# Swaps in an antibody Fv against a ribonuclease P protein

A tyrosine on a β-strand, flanked by valine and glutamine, is the landmark of this site on the ribonuclease P protein component from the Microgenomates group. All structures and binding effects here come from computed models of the complex, not from measurements.

Target: MLPSDRTLKATEYDKVKKLGKVYQSNSFQLLINDRKDKNLTKFGFIISNNVDKLAVHRNRVKRAMRESARQTMFSIPNGMDMIFIAKQNIVKMTTDEIMKEMKEYLLNTRFN

Starting Fv: VH: DVQLQESGPSLVKPSQTLSLTCSVTGDPQAIDGLSWIRKFPGNRLEYMGYVTFRGSTYYNPSLKSRISITRDTSKNQYYLDLNSVTTEDTATYYCANVAMNYWGQGTLVTVSA VL: DIVLTQSPATLSVTPGNSVSLSCRASQSIDFLLHWYQQKSHESPRLLIKYTDVLESGIPSRFRGRGRGTRFRLSINSVETEDFGMYFCQQTFSSNQTFGGGTKLEIK

Predicted starting complex, target first:
């Protein structure tokens, strides 16, 4: 479970959408706003109803993404707000495939 | 400040490989990869694919058997190869960062015997 | 593929008047729709990202709205430099697609 001090609040999402730099992956798009401070990096997740109509399916995706962030958060620099936006194909991926993609992405992406 | 510039031949014969380079200058660290987009006569845009800084790729399914997008991080260059071209591949080719807020000027490639 | 249908194909307007351009998606794409301008002999220019977020440096007379399958780009008080092609684009699927464009021309 992702700690609350690492969870981006819903009211903060618009700022990240406006200011964030875009990164691409196969199953998600990642927006990153560099706050230019030393506070903890926070994570947000958007899984649209249009990705899958069933909440249980969307919740599986969200849990996979949250756990990936939790497992990598100490290896990621502080000072950022990150939003993961699920692409349409993510619901056809297993939990393990989602987590592998996201963890590899987070651990190997150049953050400037 | 990021600048993108396409380079390569303006004329390619049918059945050959179209090869283009996108050079990134200014602040190449401001991007995490590159997309290729083409504009056909008649103003139709087609997203061709991308390669991330780390080499992860996506290709448009309509092109998947013919396209390769690569990069050389030491040169800050990205490449498009499109095999077995036909006259239907005649288009203006653009590179753009993955956020698509920085674009090259475009290069017209004509496929003609 | 997600098909984006832009209408009208051509829109004639006198400078100073306001216009609205339509983009319809063949399935819901939530808010993941973006707008580009392309003038003659220029590269596309990102205007609006994520339906309604104005890209840095874009004049405030441009405004986006919509959700799901129906999206609009509004230009309040069209200026002479606004004439050209306008394209919508979706990034909801990995197979990103563009609309067919609307030509904005002087009346």
């Amino acid at each position: 479970m992702l700690p609350s001090d690492r969870t981006l609040k819903a009211t903060e999402y618009d700022k990240v959408k406006k200011l964030g730099k875009v990164y691409q992956s196969n199953s998600f798009q990642l927006l990153i706003n560099d706050r230019k401070d030393k506070n903890l990096t926070k994570f947000g997740f958007i899984i649209s109803n249009n990705v899958d109509k069933l909440a249980v399916h969307r919740n599986r995706v969200k849990r996979a993404m949250r756990e990936s962030a939790r497992q990598t958060m100490f290896s990621i620099p502080n000072g950022m707000d990150m939003i993961f936006i699920a692409k349409q194909n993510i619901v056809k991926m297993t939990t393990d495939e989602i987590m592998k993609e996201m963890k590899e992405y987070l651990l190997n992406t150049r953050f400037n | 400040d990021v600048q993108l510039q396409e380079s390569g031949p303006s004329l390619v014969k049918p059945s050959q490989t179209l090869s283009l380079t996108c050079s990134v200058t200014g602040d190449p660290q401001a991007i995490d990869g590159l997309s290729w987009i083409r504009k056909f006569p008649g103003n139709r845009l087609e997203y061709m694919g991308y390669v991330t800084f780390r080499g992860s790729t996506y290709y448009n399914p309509s092109l998947k058997s013919r396209i390769s997008i690569t990069r050389d991080t030491s040169k800050n260059q990205y490449y498009l190869d499109l095999n077995s071209v036909t006259t239907e591949d005649t288009a203006t080719y653009y590179c753009a960062n993955v956020a698509m807020n920085y674009w090259g000027q475009g290069t017209l490639v004509t496929v003609s015997a | 593929d997600i098909v984006l249908t832009q209408s009208p194909a051509t829109l004639s307007v006198t400078p100073g008047n306001s216009v609205s351009l339509s983009c319809r998606a063949s399935q819901s794409i939530d808010f993941l729709l973006h707008w580009y301008q392309q003038k003659s002999h220029e590269s596309p220019r990102l205007l609006i990202k994520y339906t309604d977020v104005l890209e840095s440096g874009i004049p405030s007379r441009f405004r986006g709205r919509g959700r799901g399958t129906r999206f609009r780009l509004s230009i309040n008080s069209v200026e002479t430099e606004d004439f050209g092609m306008y394209f919508c684009q979706q990034t909801f699927s990995s197979n990103q697609t563009f609309g067919g464009g609307t030509k904005l021309e002087i009346k």

Numbering is sequential along each chain, and antibody residues are marked heavy-chain or light-chain. Each step modifies the running best, initially the starting Fv, and its swaps carry forward only where stated.

## Heavy-chain R54Q and light-chain F31M/V53Y

Heavy-chain R54Q with light-chain F31M/V53Y is predicted to weaken binding greatly. Beforehand, the arginine rests on target Y105 and N108, the phenylalanine on K17, I46 and I85, and the valine on K18. The variant cannot be placed reliably on the target, so its contacts and the swap responsible are unknown.

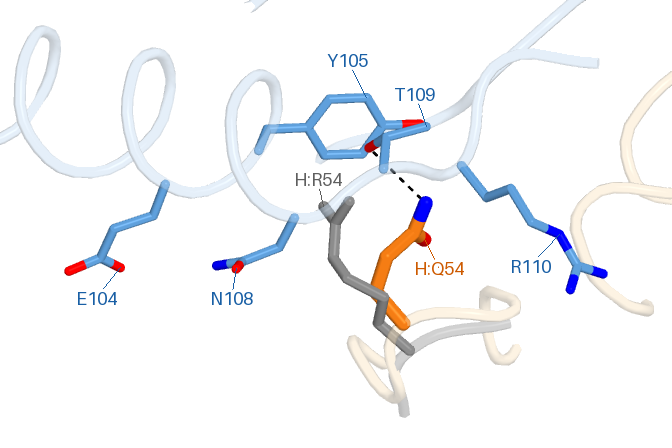
Heavy-chain R54Q near target E104, Y105 and N108, with the old side chain gray, the new one orange and target residues blue. Here and below, any dashes link polar atoms that lie close in one sampled model; the text follows the consensus of the predictions, so the two can differ.

## Heavy-chain Y50L and light-chain F31L

The modelled interface deteriorates sharply with heavy-chain Y50L and light-chain F31L. The tyrosine lies against target Q24 and hydrogen-bonds to the S25 backbone, which a leucine side chain cannot do. No dependable pose emerges, but greasy side chains alone may be poor substitutes for these flat rings.

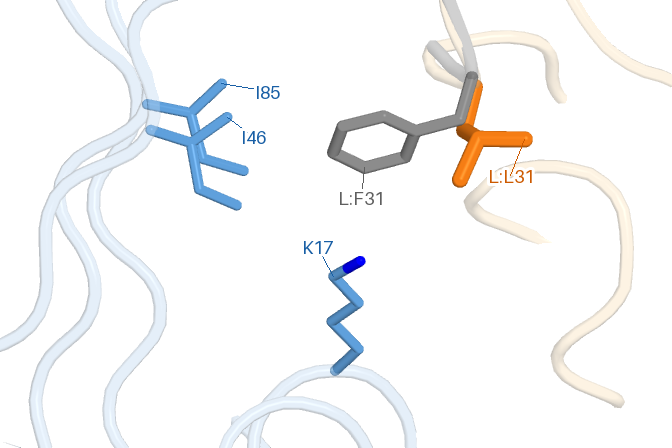
Light-chain F31L beside target K17, I46 and I85.

## Light-chain S28Y/K49E

Light-chain S28Y/K49E is expected to reduce affinity substantially. The serine hydrogen-bonds to target N50, and the framework lysine to the backbone of K18. The new geometry is uncertain, although tyrosine could crowd the target loop and glutamate cannot donate a hydrogen bond to a backbone carbonyl.

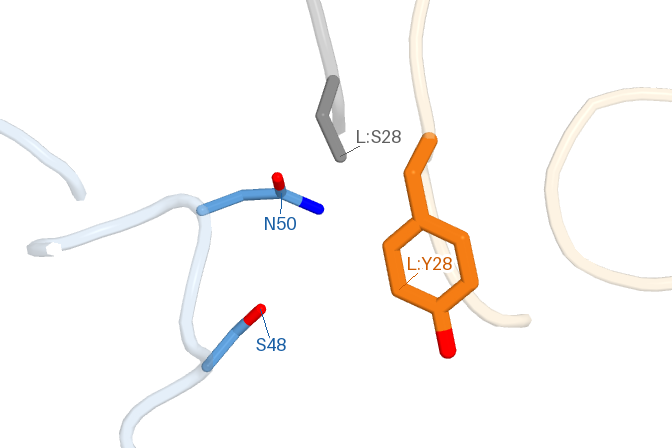
Light-chain S28Y near target S48 and N50.

## Light-chain F31Q/Q96T

Light-chain F31Q/Q96T is computed to be unfavorable. The original glutamine only grazes target Q24, so losing the ring over target I46 and I85 seems the likelier cause. The variant yields no trustworthy structure to confirm this.

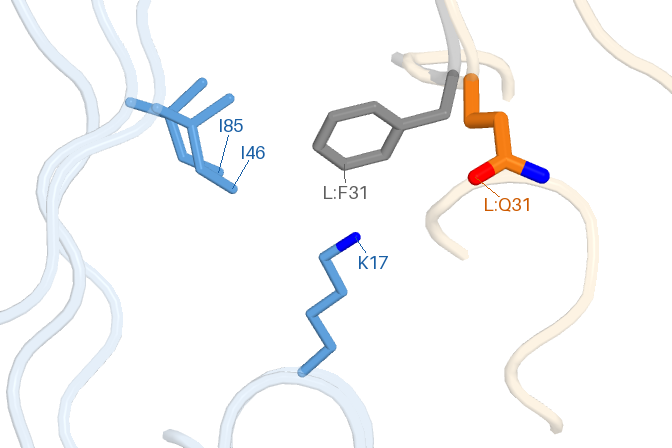
Light-chain F31Q with target K17, I46 and I85.

## Heavy-chain S56T and light-chain S28Q

Heavy-chain S56T with light-chain S28Q leaves predicted binding essentially unchanged, and neither is kept. The heavy-chain position has no lasting contact before or after. The glutamine still touches target N50 but loses the serine's hydrogen bond. Light-chain D30 may compensate, giving up its packing against target S48 and bonding to N50.

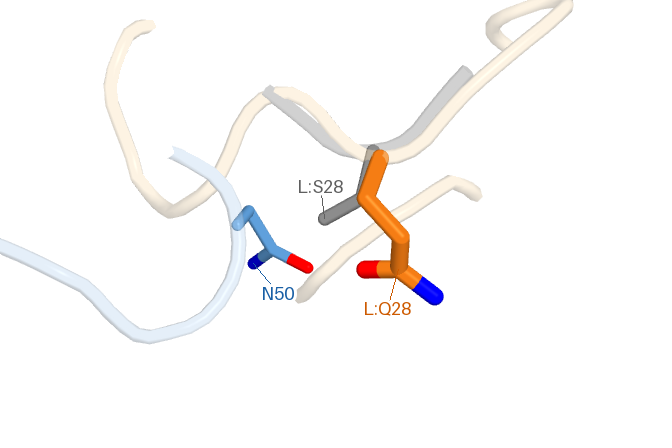
Light-chain S28Q next to target N50.

## Light-chain S28E/F31P/V53F

Light-chain S28E/F31P/V53F is expected to hurt badly. It alters the residues facing target N50, the K17, I46 and I85 patch, and K18, leaving the binding mode unresolved. Proline removes an aromatic surface and may also distort CDR-L1, though its effect is not isolated.

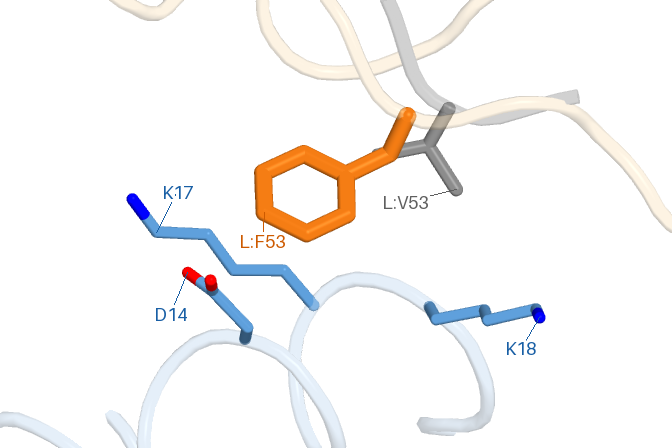
Light-chain V53F near target D14, K17 and K18.

## Heavy-chain T52G and light-chain S93T

Pairing heavy-chain T52G with light-chain S93T is computed to be strongly unfavorable. The original residues merely brush target Q24 and Q88, respectively, and the variant has no reliable placement. The contacts do not explain so large a loss.

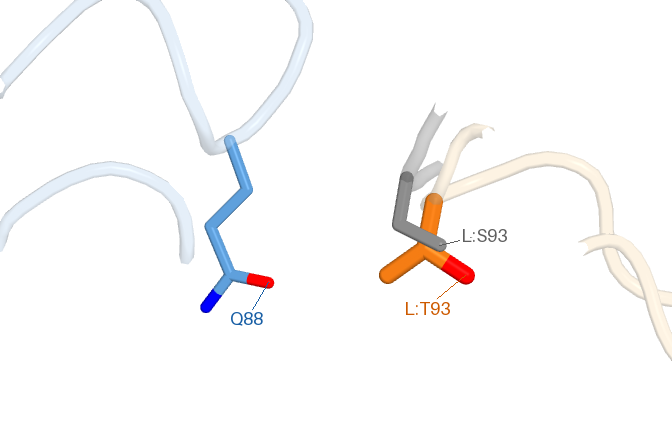
Light-chain S93T beside target Q88.

## Heavy-chain D32N/R54L and light-chain L32H

With heavy-chain D32N/R54L and light-chain L32H, the modelled interface deteriorates severely. In the running best, the aspartate meets target Y23, the arginine Y105 and N108, and the leucine I85. The new contacts are uncertain; a polar histidine against hydrophobic I85 is one possible cost.

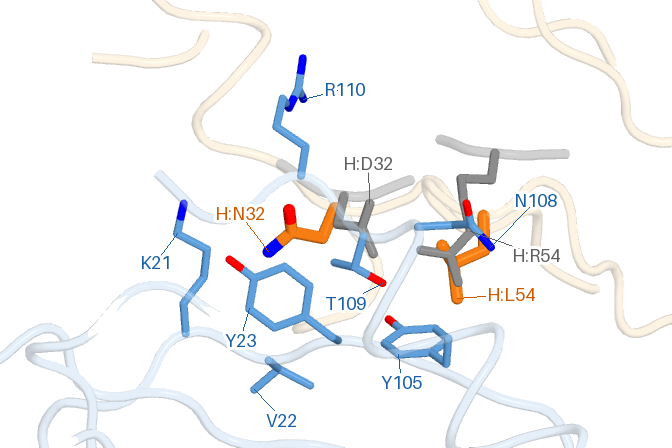
Heavy-chain D32N/R54L, overlaid on the earlier design's pose, near target Y23, Y105 and N108.

## Heavy-chain Q29K/A30L/F53S

Heavy-chain Q29K/A30L/F53S is predicted to weaken binding. The glutamine bonds through its backbone to target N112, the alanine skims K21, and the phenylalanine leans on R110. The variant does not settle convincingly, perhaps because it loses a ring and adds positive charge beside basic target residues.

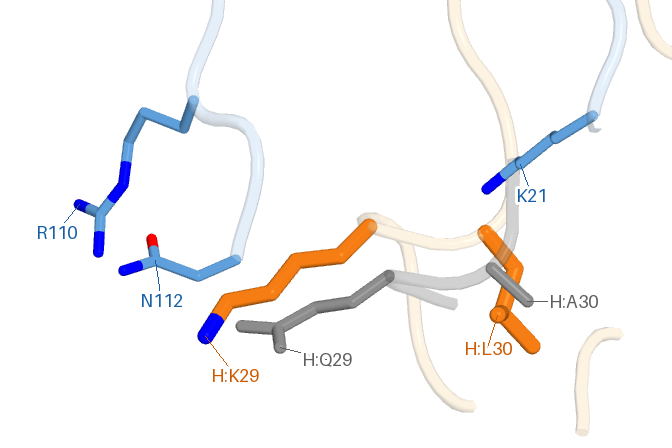
Heavy-chain Q29K/A30L with target K21, R110 and N112.

## Light-chain F31D/S93Y

Light-chain F31D/S93Y is expected to reduce affinity steeply. Aspartate would bring a charge to the phenylalanine's place over target I46 and I85, while tyrosine adds bulk where serine just reaches Q88. Either could be costly, and the model is too uncertain to distinguish them.

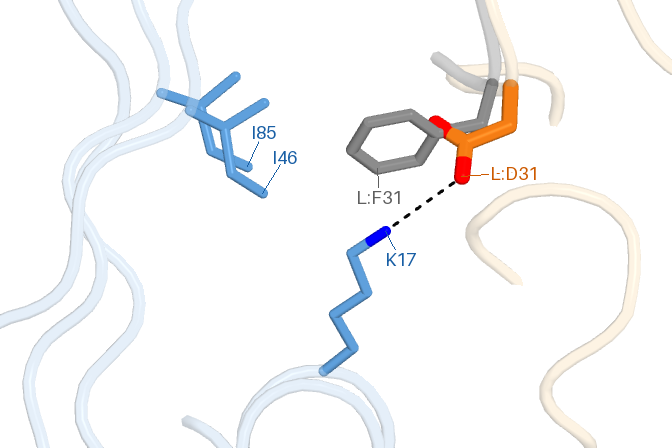
Light-chain F31D near target K17, I46 and I85.

## Heavy-chain D32Y and light-chain K49R

Heavy-chain D32Y plus light-chain K49R is computed to be highly unfavorable. Both swaps enlarge residues already in contact, with target Y23 and K18 respectively. Crowding is plausible, as is the loss of an acid near target K21 and R110, but no credible pose is available to check.

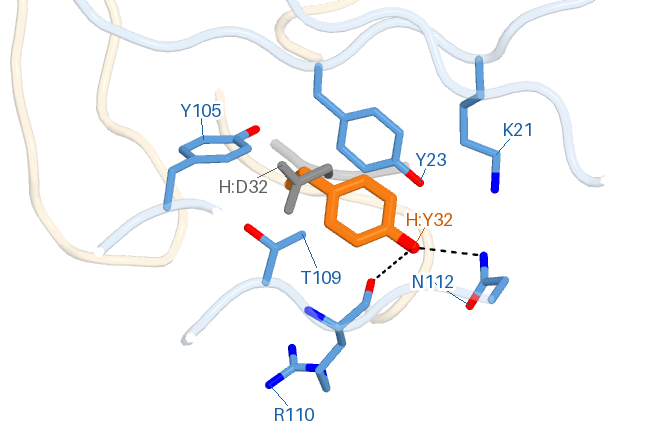
Heavy-chain D32Y among target K21, Y23, Y105 and R110.

## Heavy-chain Y50E and light-chain F92L

Combining heavy-chain Y50E and light-chain F92L is expected to hurt. The tyrosine engages target Q24 and S25, while the phenylalanine covers N50, V51 and Q88 and shares a backbone hydrogen bond with Q88. The replacements cannot be located with confidence, but probably cover these surfaces less well.

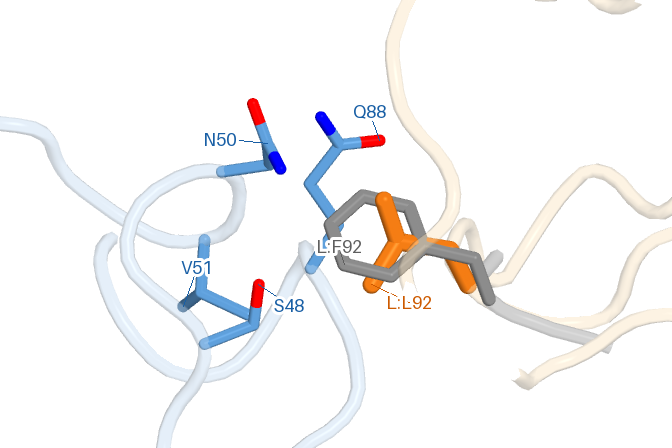
Light-chain F92L beside target N50, V51 and Q88.

## Heavy-chain G33Q and light-chain V53I

Heavy-chain G33Q with light-chain V53I is predicted to strengthen binding greatly, and becomes the running best. Where glycine makes no stable contact, glutamine lies against target Q24 and hydrogen-bonds to its backbone and to Y105. Isoleucine keeps the valine's contact with target K18 and extends to K17, plausibly along the lysines' hydrocarbon stems. Heavy-chain R54 meanwhile loses its packing against target Y105. Both swaps appear to fill unused space, and neither can be credited alone.

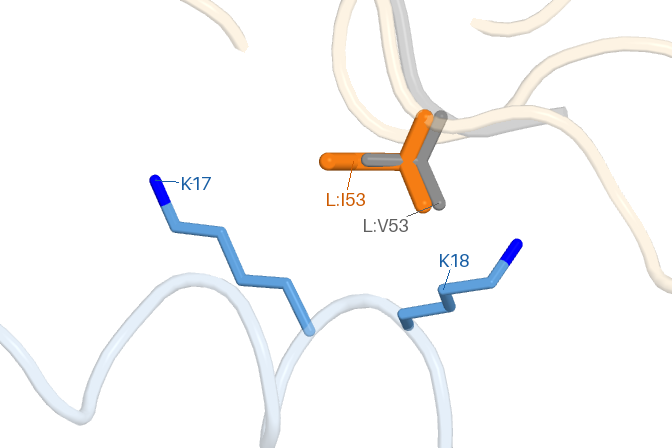
Light-chain V53I with target K17 and K18.

## Heavy-chain R54T and light-chain I29V

The modelled interface improves with heavy-chain R54T and light-chain I29V, and both carry forward. Threonine gives up the arginine's hydrogen bond to the target N108 backbone and hardly reaches that residue. The light-chain position has no persistent contact in either form.

The gain may come from repositioning elsewhere: heavy-chain Y50 now bonds to target K87, heavy-chain F53 meets target Y23, and light-chain Y50 reaches target K17.

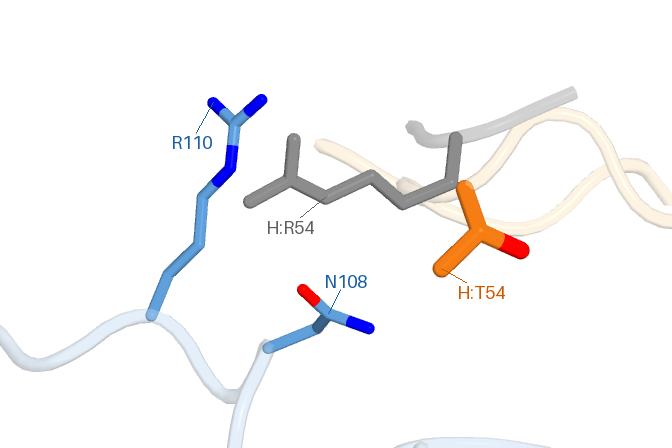
Heavy-chain R54T near target N108 and R110.

## Heavy-chain F53K/V98I

Heavy-chain F53K/V98I is expected to reduce affinity. Lysine abandons the ring's contacts with target Y23, Y105 and N108, instead lying along R110 and bonding to its backbone. Isoleucine touches target V22 and Q24 just as valine does, which points to the lost aromatic packing as the likelier cause. The recently gained tyrosine contacts with target K87 and K17 also disappear.

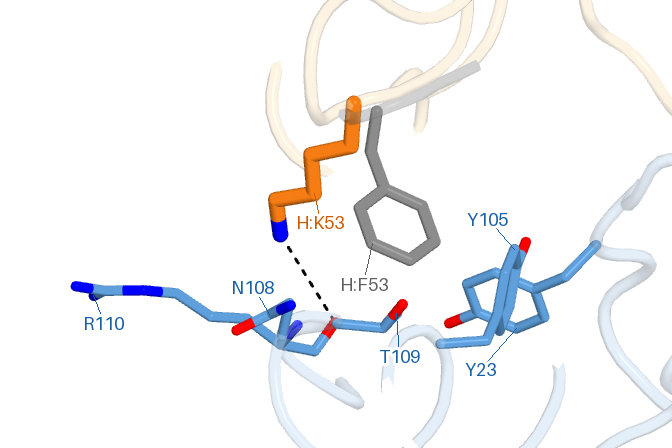
Heavy-chain F53K among target Y23, Y105, N108 and R110.

## Heavy-chain I31V/T52S/A99G

Heavy-chain I31V/T52S/A99G is computed to be favorable and is retained. Each swap removes one carbon. The valine, like the isoleucine, has no regular target partner; the serine grazes target Y105 as well as Q24; and the glycine loses most of the alanine's contact with V22.

The trimming may let the loops seat differently. Heavy-chain T54 now hydrogen-bonds to target E104, and the heavy-chain Q29 backbone to target K21. In exchange, heavy-chain Y50 loses its bond to target K87, and light-chain D30 its packing against target S48.

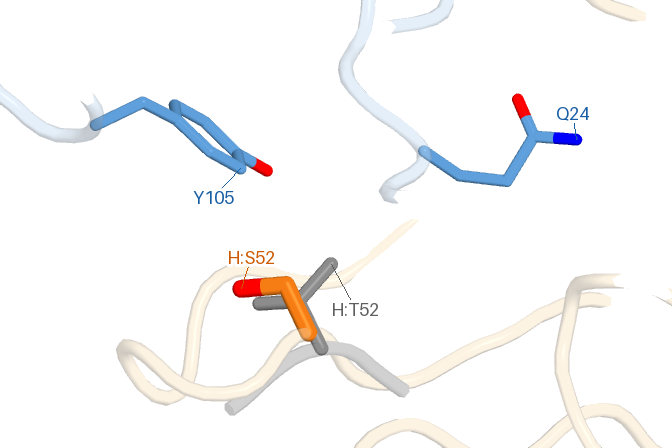
Heavy-chain T52S beside target Q24 and Y105.

## Heavy-chain I31V/G33Q/T52S/R54T/A99G and light-chain I29V/V53I

These accumulated swaps give the overall best design, which has a confidently modelled interface and is predicted to bind far better than the start.

Final Fv: VH: DVQLQESGPSLVKPSQTLSLTCSVTGDPQAVDQLSWIRKFPGNRLEYMGYVSFTGSTYYNPSLKSRISITRDTSKNQYYLDLNSVTTEDTATYYCANVGMNYWGQGTLVTVSA VL: DIVLTQSPATLSVTPGNSVSLSCRASQSVDFLLHWYQQKSHESPRLLIKYTDILESGIPSRFRGRGRGTRFRLSINSVETEDFGMYFCQQTFSSNQTFGGGTKLEIK

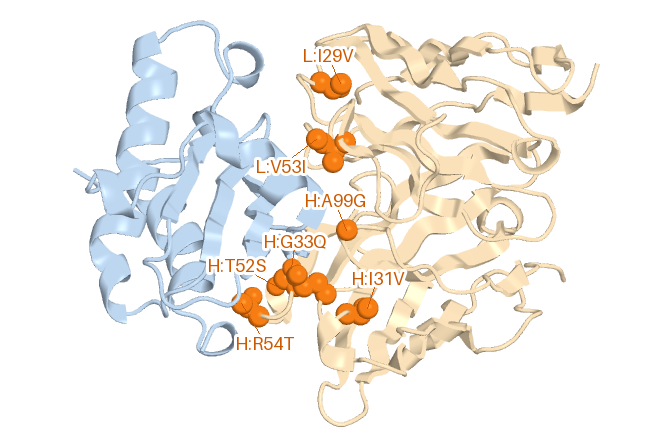
The final complex, with the target pale blue, the binder pale orange and side chains that differ from the start as orange spheres.

## What the target wants

The predictions favor aromatic rings across the site. Light-chain F31 covers target K17, I46 and I85, light-chain Y50 meets target Q29 and L31, and light-chain F92 spans target N50, V51 and Q88. Heavy-chain F53 nestles among target Y23, Y105 and F111, and heavy-chain Y50 lies along target Q24 and S25.

Around these, the models favor glutamine at heavy-chain 33 to bond with the target backbone at V22 and Q24, and isoleucine at light-chain 53 against target K17 and K18. In the final model, heavy-chain D32 forms salt bridges with target K21 and R110, and the small hydroxyl residues heavy-chain T54 and S56 bond to target E104. Light-chain S28 and D30 serve target N50, and light-chain K49 the target K18 backbone. Small residues at heavy-chain 31, 52 and 99 are favored as a set.

The predictions argue against replacing the contacting rings, especially light-chain F31, and more tentatively against altering heavy-chain D32 or light-chain K49. Because every step combines swaps, these preferences for single positions remain inferences.